# Side-chain swaps in an antibody against a bacterial dehydratase

A largely nonpolar helix, a strand with accessible backbone groups and several neighbouring loops form the surface this antibody Fv covers. The target is 3-hydroxyacyl-[acyl-carrier-protein] dehydratase from Flavobacteriaceae, an enzyme of fatty acid synthesis.

Target sequence: MLTDFYQTERYQLHEGVLNATVKLNPQHDIFKGHFPNNPVMPGVCMLQIFKELSEQGLNKKLFIKECSNVKFMALINPETHSVLDIVIGISETEEGFKIKASATFDTITALKVSALLREQL

Starting antibody: VH: QVQLVQSGAEVKKPGASVKVSCKAFGYTFTNYVIHWVRQAPGQGLEWVGWIIPLLDLKRYAQKFQGRVTMTRDTSISTAYMELSRLRSDDTAVYYCARANMSGFFQTIDYWGQGTMVTVSS VL: DIQMTQSPSSVSASVGDRVTIACQASQSISDELNWYQQRPGKAPQLLIYKASSLQSGVPSRFSGSGSGTDFTLTINSLQPEDFATYYCQQEDDTKVTFGGGTKLEIK

Co-folded model of the target and the binder:
């Protein structure tokens, strides 16, 4: 869990589609090392946020088994773009939960990913 | 001051396993991806796979699927690669390397010193 | 899978020369290509990322260009320390492929 890294300001799961608005903490220690004087959202932290939002919506502890179709299209500077709109399409399958997730700021899609999540024992 | 320090050289017989460690210094280990890349004597670079320490999420090159296991211990900022059922053509220098995932495709920016693994009868 | 073809496999040149190394992808990879230098007995080091962006600390005599399928690394005014092997590298859907390498030898 990413402690004090973001706050969820809007959250809705309806018919397998999760819509959330998250506000990043630009003062978080993660951004001090990534990168000094040039804060950039780490892509691995975005994957963690998608997992955590999915866990909340499904009320389960999950892990990411695999990811695919990962596309980074814009950098996220938390000082200028601290509010992200997150969309996660979730479908349950025999193998677990398949998600298709995206993060957007100011109508710019920054990241898209597909992943398979499974319940963690 | 980013540094990846690998375990020492290994000599193994065919059929054995080897586990190479990679300890990270000077950065937040869980913000980045760790790749493993090998180089046989006199040959080019060959990608083995990656691990995302934050998520314990992995991907292996198809050639190594079923023989390689990548793990990590985030409490000591260390990644591991284990290769089983060794053959003479597994003789190579094995590198760990750091990559970011920050709106660019993965860029490997810092490399460990390499670990020579020699497989001979 | 995307194949990466580097040419030439080796090149001999003199100090002060301009050297160009080519890398070709089997399908378009936009500008998602990196270049690495490996000096003898050393680990590789990043030179250029995203086809043309110079990594911090890399001398300006190195430059990269190209997009789509055809990419070049250029070394202007070759120096003795540039004797090394050069690799291109791409990433597709998180899978990594290196080119076969180009060995630069000083005459």
């Amino acid at each position: 869990m990413l402690t004090d890294f973001y706050q969820t300001e809007r959250y809705q799961l309806h018919e397998g589609v999760l819509n959330a608005t998250v506000k990043l903490n630009p003062q978080h220690d993660i951004f001090k090392g990534h990168f000094p004087n040039n804060p950039v959202m780490p892509g691995v932290c975005m994957l963690q946020i998608f997992k955590e939002l999915s866990e909340q919506g499904l009320n389960k502890k999950l892990f990411i088994k695999e990811c695919s179709n990962v596309k980074f299209m814009a950098l996220i500077n938390p000082e200028t773009h601290s509010v992200l709109d997150i969309v996660i399409g979730i479908s349950e399958t025999e193998e677990g939960f398949k998600i298709k997730a995206s993060a957007t700021f100011d109508t710019i899609t920054a990241l898209k990913v597909s992943a398979l999540l499974r319940e963690q024992l | 001051q980013v540094q990846l320090v690998q375990s020492g050289a290994e000599v193994k017989k065919p059929g054995a396993s080897v586990k190479v460690s990679c300890k990270a210094f000077g950065y937040t280990f869980t913000n980045y991806v760790i790749h493993w890349v090998r180089q046989a004597p006199g040959q080019g670079l060959e990608w083995v796979g990656w691990i995302i320490p934050l998520l314990d999420l992995k991907r292996y090159a198809q050639k190594f699927q079923g023989r390689v296991t990548m793990t990590r211990d985030t409490s000591i900022s260390t990644a591991y690669m284990e290769l089983s059922r060794l053959r003479s053509d597994d003789t190579a220098v094995y590198y760990c390397a750091r990559a970011n995932m920050s709106g660019f495709f993965q860029t490997i920016d810092y490399w460990g010193q390499g670990t020579m693994v020699t497989v001979s009868s | 899978d995307i194949q990466m073809t580097q040419s030439p496999s080796s090149v001999s040149a003199s100090v002060g020369d301009r050297v160009t190394i080519a890398c070709q992808a089997s399908q378009s990879i936009s500008d998602e290509l990196n270049w690495y230098q490996q000096r003898p007995g050393k680990a590789p080091q990043l030179l250029i990322y995203k086809a043309s962006s110079l990594q911090s600390g890399v001398p300006s005599r190195f430059s990269g260009s190209g997009s789509g399928t055809d990419f070049t690394l250029t070394i202007n005014s070759l120096q003795p320390e540039d004797f090394a092997t050069y690799y291109c590298q791409q990433e597709d859907d998180t899978k990594v492929t290196f080119g076969g390498g180009t060995k630069l030898e000083i005459k």

HC and LC mark the antibody's heavy and light chains, and unmarked residues belong to the target. Numbering is sequential along each chain.

Initially, CDR-H1 meets Ile30 and His34, CDR-H2 spans the helix and strand, CDR-H3 reaches Gly43 and Phe72, and CDR-L3 covers Ser68 to Val70. Each candidate is made from, and compared with, the best design so far, called the parent. All structures and binding outcomes here are computed predictions, with no measurements behind them.

## HC Tyr32→Phe, HC Ile52→Phe and HC Ser102→Arg

Q: What do two phenylalanines and an arginine do across the heavy-chain loops?

A: Predicted binding is greatly reduced. Both phenylalanines keep their predecessors' partners, but HC Arg102 trades serine's hydrogen bond to His34 for packing against Phe35 and Leu75. The antibody shifts, and HC Leu54 loses Val44, perhaps because the added bulk fits poorly.

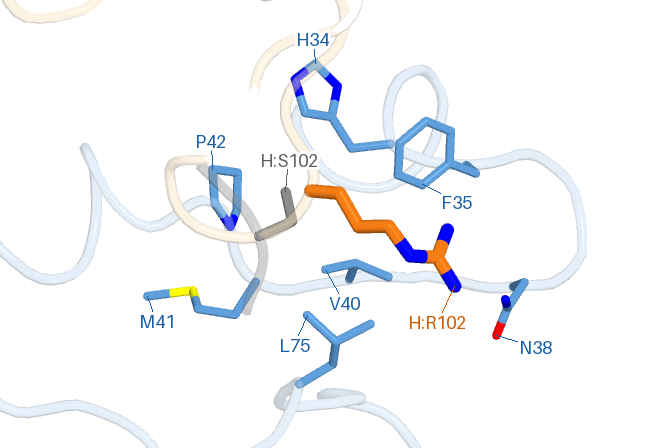
HC Ser102→Arg, with the old side chain gray, the new one orange and target residues, including His34, Phe35 and Leu75, blue. Only one of the repeated predictions is pictured each time, with dashes for its possible hydrogen bonds; the text counts only contacts that most of the models share.

## LC Asp93→Asn and LC Thr94→Asn

Q: How does CDR-L3 fare with two asparagines?

A: Predicted binding is reduced. LC Asp93 hydrogen-bonds to the backbone of Asn69 and Val70, and LC Thr94 rests against Val70, whereas the asparagines only graze this stretch. A carboxylate may accept those bonds better than an amide, and threonine's methyl may suit the valine.

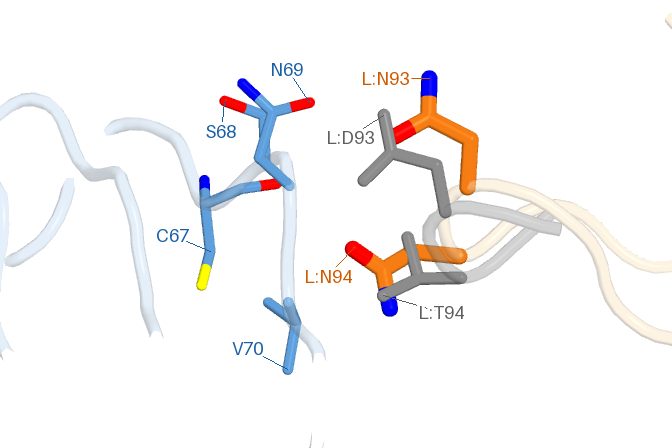
LC Asp93→Asn and LC Thr94→Asn beside Ser68, Asn69 and Val70.

## HC Leu54→Asn and HC Gly103→Lys

Q: What happens when CDR-H2 and CDR-H3 each gain a polar side chain?

A: Predicted binding is sharply reduced, and no reliable pose emerges. In the parent, HC Leu54 covers Val44 and Cys45, while HC Gly103 skims the loop from Phe72 to Leu75. Either mostly nonpolar patch could be a poor home for polar groups.

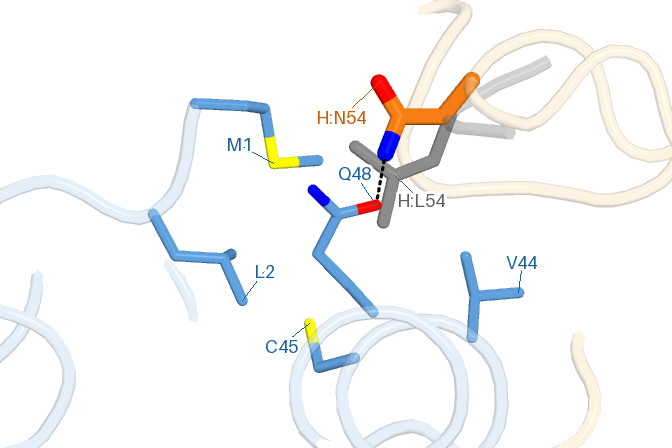
HC Leu54→Asn near Val44, Cys45 and Gln48.

## HC Ile52→Leu, HC Leu54→Val and HC Leu57→Trp

Q: What if CDR-H2 stays hydrophobic but changes shape?

A: The result is greatly reduced predicted binding, with no dependable placement. The original residues fit against Val44, Cys45 and the strand around Ile64. Hydrophobicity alone seems insufficient, so size and branching probably matter.

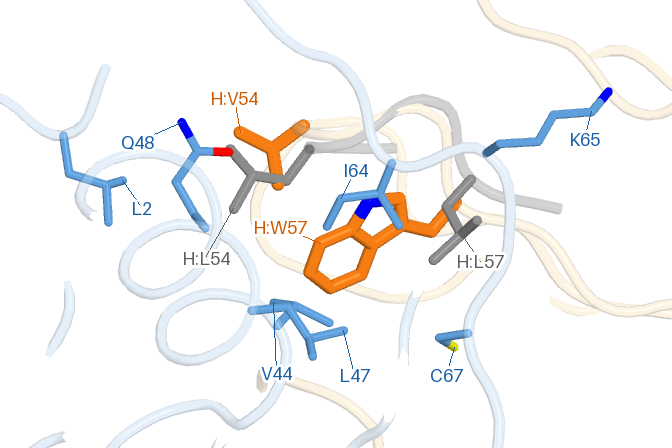
HC Leu57→Trp and HC Leu54→Val laid onto the parent's pose, near Val44, Ile64 and Cys67.

## HC Ser102→Ile and LC Asp93→His

Q: How do larger residues fare in CDR-H3 and CDR-L3?

A: They leave predicted binding reduced. HC Ile102 lies against Phe35 but lacks the hydroxyl that bonds to His34. LC His93 gives up aspartate's bonds to the backbone and finds no stable partner, while HC Leu57 and LC Thr94 lose packing nearby. Gains in CDR-H1 apparently do not compensate.

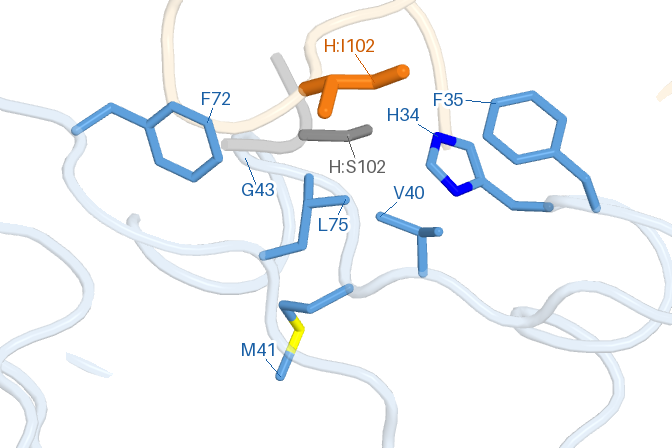
HC Ser102→Ile beside His34 and Phe35.

## HC Tyr32→Asn, HC Leu54→Ile and HC Leu55→Ile

Q: What follows from removing a CDR-H1 ring and rebranching two CDR-H2 leucines?

A: Predicted binding is greatly reduced, and the pose is uncertain. The parent sets HC Tyr32 against His34 and both leucines against the helix, with HC Leu55 touching Leu47, Gln48 and the strand's Ile64. Isoleucine branches closer to the backbone and may fit less well, though the missing ring could also be responsible.

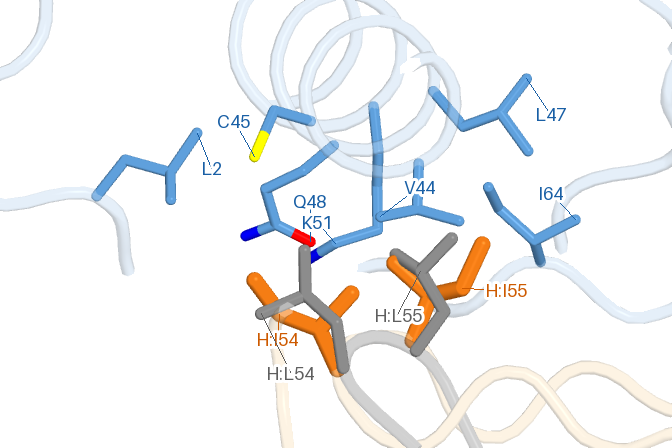
HC Leu55→Ile and HC Leu54→Ile near Val44, Leu47 and Gln48.

## HC Leu54→Val, HC Leu57→Tyr and HC Gly103→Met

Q: What if one side chain shrinks while two grow?

A: Predicted binding is strongly reduced. Valine may fall short of leucine's partners, Val44 and Cys45, while tyrosine adds bulk by the strand and methionine by the Phe72 loop. Without a trustworthy pose, the cause remains open.

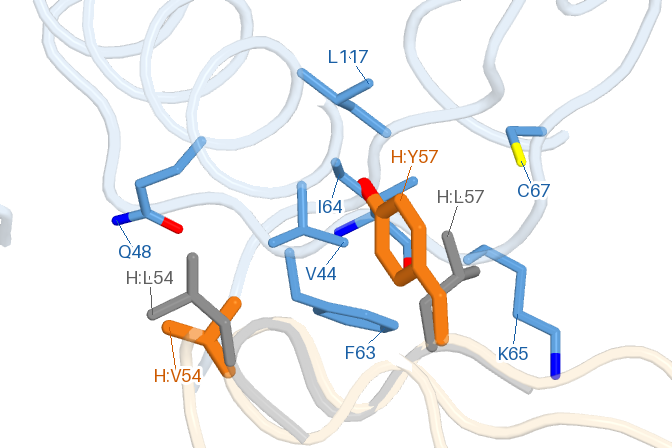
HC Leu57→Tyr and HC Leu54→Val laid onto the parent's pose, near Val44, Ile64 and Cys67.

## HC Asn31→Phe and HC Gly103→Ile

Q: Does extra nonpolar surface in CDR-H1 and CDR-H3 make a difference?

A: Predicted binding is essentially unchanged, so the parent stays. HC Phe31 replaces a hydrogen bond to the Ile30 backbone with packing against Leu2 and Ile30. HC Ile103 reaches Leu75, which glycine only brushes. At least in this pairing, both positions tolerate larger residues.

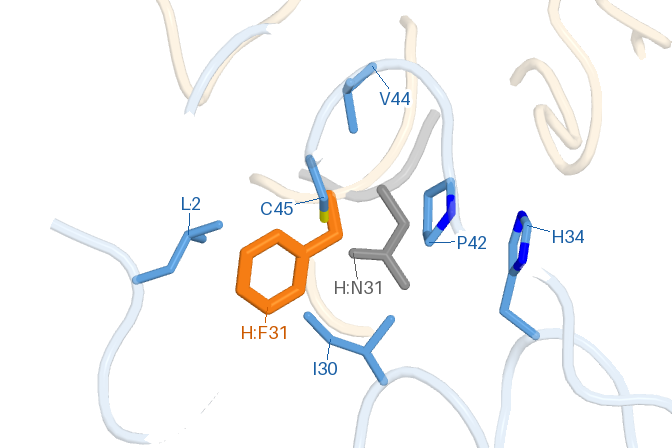
HC Asn31→Phe near Leu2, Ile30 and His34.

## HC Tyr32→Met, HC Leu57→Ile and LC Asp93→Tyr

Q: How does the antibody respond to changes in CDR-H1, CDR-H2 and CDR-L3 together?

A: Its predicted binding is greatly reduced, and it cannot be placed reliably. The swaps alter the partners of His34, the strand and the Asn69–Val70 backbone. Losing the LC Asp93 carboxylate is one plausible cause, consistent with the earlier swaps there.

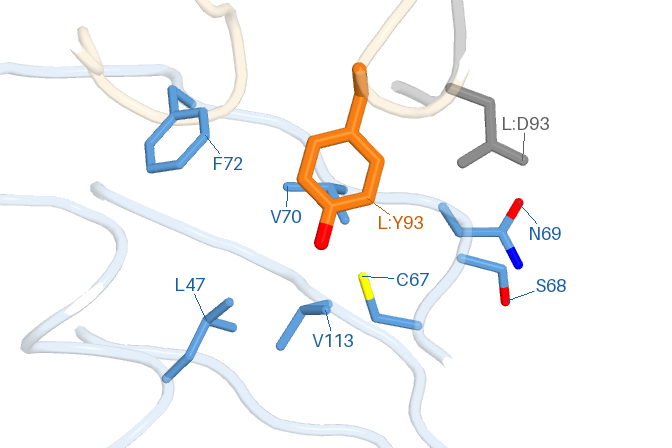
LC Asp93→Tyr laid onto the parent's pose, near Ser68, Asn69 and Val70.

## HC Tyr32→Arg, HC Leu55→Ile and HC Phe104→Tyr

Q: What comes of adding a charge, moving a branch and adding a hydroxyl?

A: Predicted binding is sharply reduced, with no convincing pose. In the parent, HC Phe104 merely grazes Phe72, whereas HC Tyr32 and HC Leu55 sit against His34 and the helix. Those two seem likelier sources of the loss, but neither is tested alone.

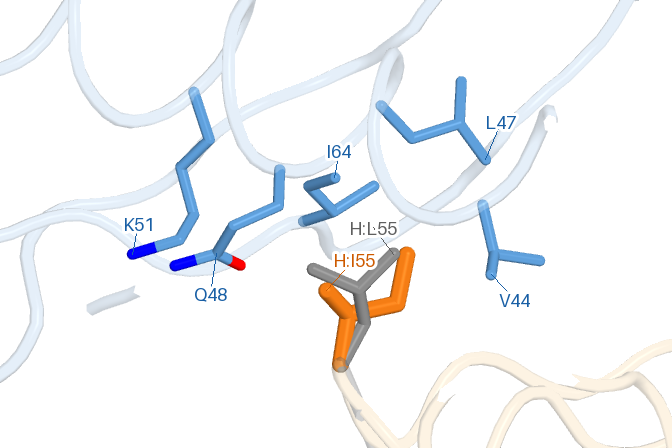
HC Leu55→Ile near Leu47, Gln48 and Ile64.

## HC Asn31→Asp and HC Ser102→Leu

Q: How does an acid in CDR-H1 combine with a leucine in CDR-H3?

A: The pair leaves predicted binding greatly reduced. HC Asp31 loses the bond to the Ile30 backbone, possibly because aspartate lacks asparagine's donor group. HC Leu102 meets Phe35 instead of bonding to His34. Despite new contacts with that loop, HC Leu54 and HC Met101 both lose Val44, suggesting poorer seating on the helix.

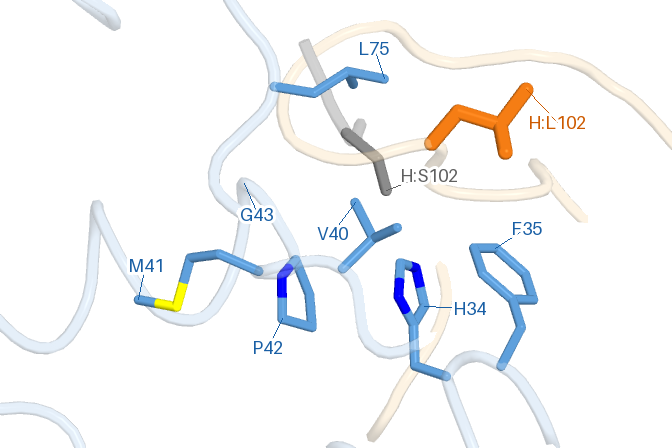
HC Ser102→Leu near His34, Phe35 and Gly43.

## HC Asn31→Leu and LC Glu32→Asp

Q: What about a leucine in CDR-H1 and a shorter acid in CDR-L1?

A: Predicted binding is improved, and this candidate becomes the parent. HC Leu31 exchanges the bond to Ile30's backbone for nonpolar packing against that residue, and HC Phe104 picks up Met73. Neither acid at LC position 32 makes lasting target contact, so leucine is the likelier contributor, though an indirect effect remains possible.

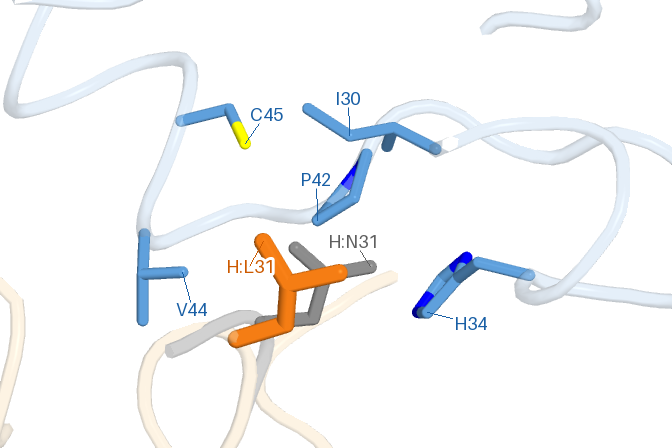
HC Asn31→Leu near Ile30, His34 and Pro42.

## HC Leu57→Tyr and HC Phe104→Ile

Q: What if CDR-H2 gains a ring while CDR-H3 loses one?

A: Predicted binding is greatly reduced. HC Tyr57 keeps leucine's strand contacts, adding Lys65 and a hydrogen bond to the Cys67 backbone. HC Ile104 loses the ring's packing against Met73 and Ala74. These mixed changes do not readily explain so large a drop.

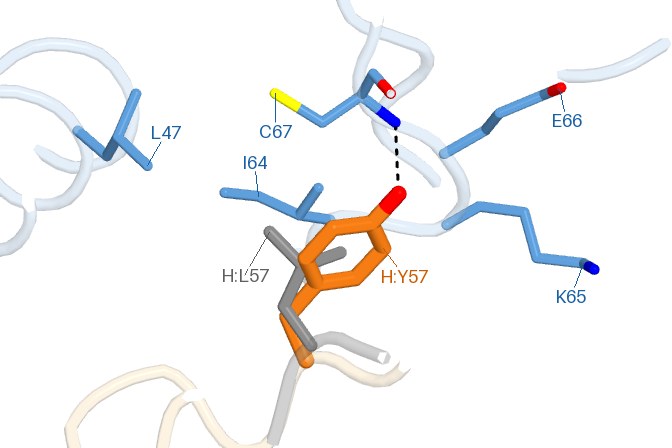
HC Leu57→Tyr along Ile64, Lys65, Glu66 and Cys67.

## HC Ala99→Gln, HC Met101→Phe and HC Phe104→Glu

Q: How does CDR-H3 fare with an amide, a relocated ring and an acid?

A: Together they give improved predicted binding, and all three pass into the new parent. HC Phe101 keeps methionine's backbone bond with Gly43 and its contacts with Val44, Leu47 and Phe72, while adding packing against Gly43 and Val70. HC Ser102 recovers its bond to His34, absent in the previous parent. HC Gln99 has no stable target partner and HC Glu104 only skims the Phe72 loop. Better filling of a hydrophobic patch by the ring is therefore a reasonable, unproven explanation.

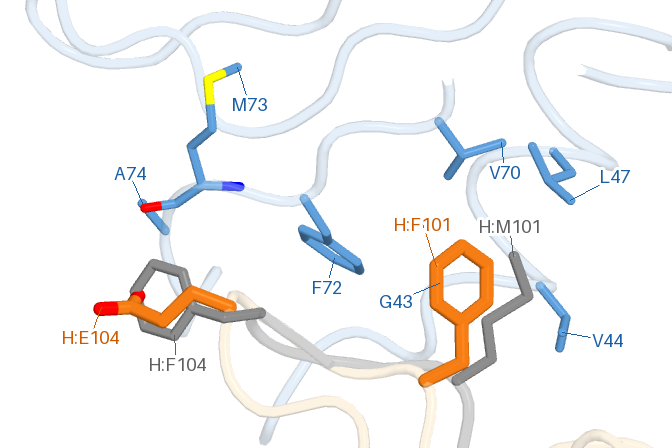
HC Met101→Phe and HC Phe104→Glu near Gly43, Val44, Val70 and Phe72.

## HC Leu55→Trp and HC Ser102→Gly

Q: What happens when the largest residue and the smallest arrive together?

A: Predicted binding is strongly reduced. HC Trp55 adds Val44 and a hydrogen bond to Gln48, but HC Ile52 loses Val44 and HC Leu54 loses Cys45, as though the indole displaces its neighbours. His34 also loses both the serine's hydrogen bond and its contact with HC Leu31.

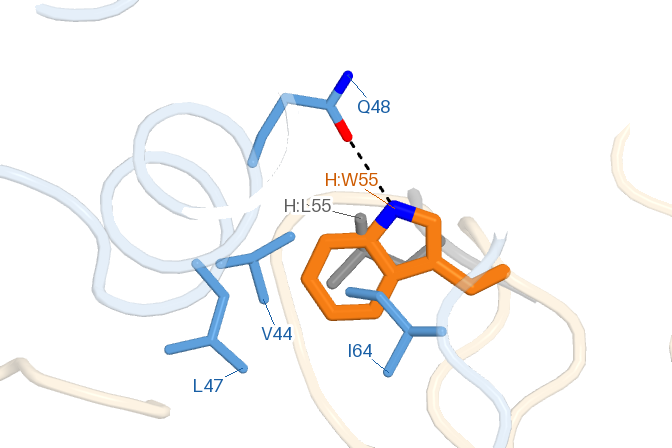
HC Leu55→Trp beside Val44, Leu47, Gln48 and Ile64.

## HC Phe101→Asn, HC Glu104→Phe and LC Asp93→Leu

Q: What if the CDR-H3 ring moves back and CDR-L3 gains a leucine?

A: Predicted binding is greatly reduced. HC Asn101 meets His34 and Pro42, abandoning Gly43 and the hydrophobic patch. LC Leu93 touches Val70 but loses the bond to Asn69, and HC Ser102 loses its bond to His34. HC Phe104 lies against Met73, Ala74 and Leu75, apparently too little to offset these losses.

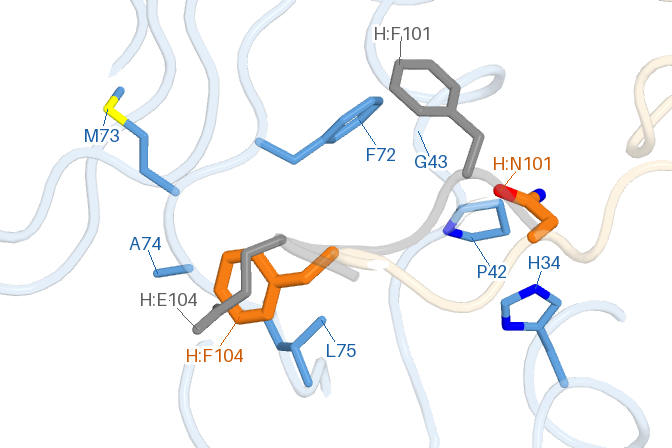
HC Phe101→Asn and HC Glu104→Phe near His34, Pro42, Gly43 and Met73.

## The resulting design and the target's preferences

The best design carries HC Asn31→Leu, HC Ala99→Gln, HC Met101→Phe, HC Phe104→Glu and LC Glu32→Asp. Its predicted binding is greatly improved over the start, and its interface is modelled with confidence.

Final sequence: VH: QVQLVQSGAEVKKPGASVKVSCKAFGYTFTLYVIHWVRQAPGQGLEWVGWIIPLLDLKRYAQKFQGRVTMTRDTSISTAYMELSRLRSDDTAVYYCARQNFSGEFQTIDYWGQGTMVTVSS VL: DIQMTQSPSSVSASVGDRVTIACQASQSISDDLNWYQQRPGKAPQLLIYKASSLQSGVPSRFSGSGSGTDFTLTINSLQPEDFATYYCQQEDDTKVTFGGGTKLEIK

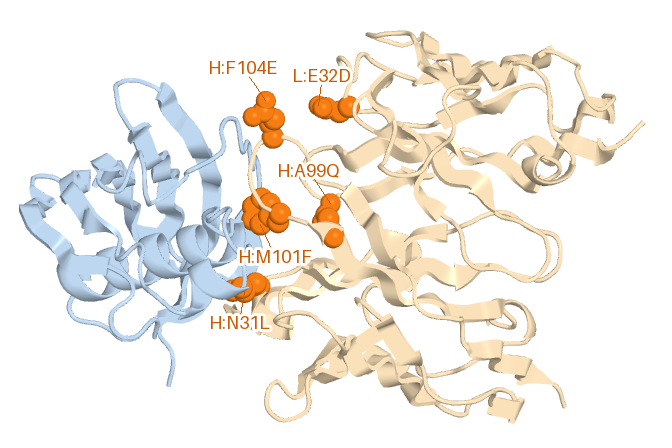
The whole final complex, with the target pale blue, the antibody pale orange and side chains that differ from the start as orange spheres.

The predictions favor closely fitted nonpolar side chains around the target's helix. These include phenylalanine at HC 101, bonded through its backbone to Gly43, and HC Ile52, HC Leu54, HC Leu55 and HC Leu57 running across to the strand. HC Leu31 extends the cover to Ile30, His34 and Pro42, with HC Tyr32 also against His34.

They also favor two small polar partners: HC Ser102 for His34 and LC Asp93 for the Asn69 backbone. HC positions 103 and 104 accept different chemistry in some combinations.

Because every swap comes with others, these preferences are inferences. The modelled results argue against resizing or rebranching the CDR-H2 residues, replacing HC Tyr32 or the two polar partners, or making HC 101 polar. Extra contacts at one position are no sure gain when established ones disappear elsewhere.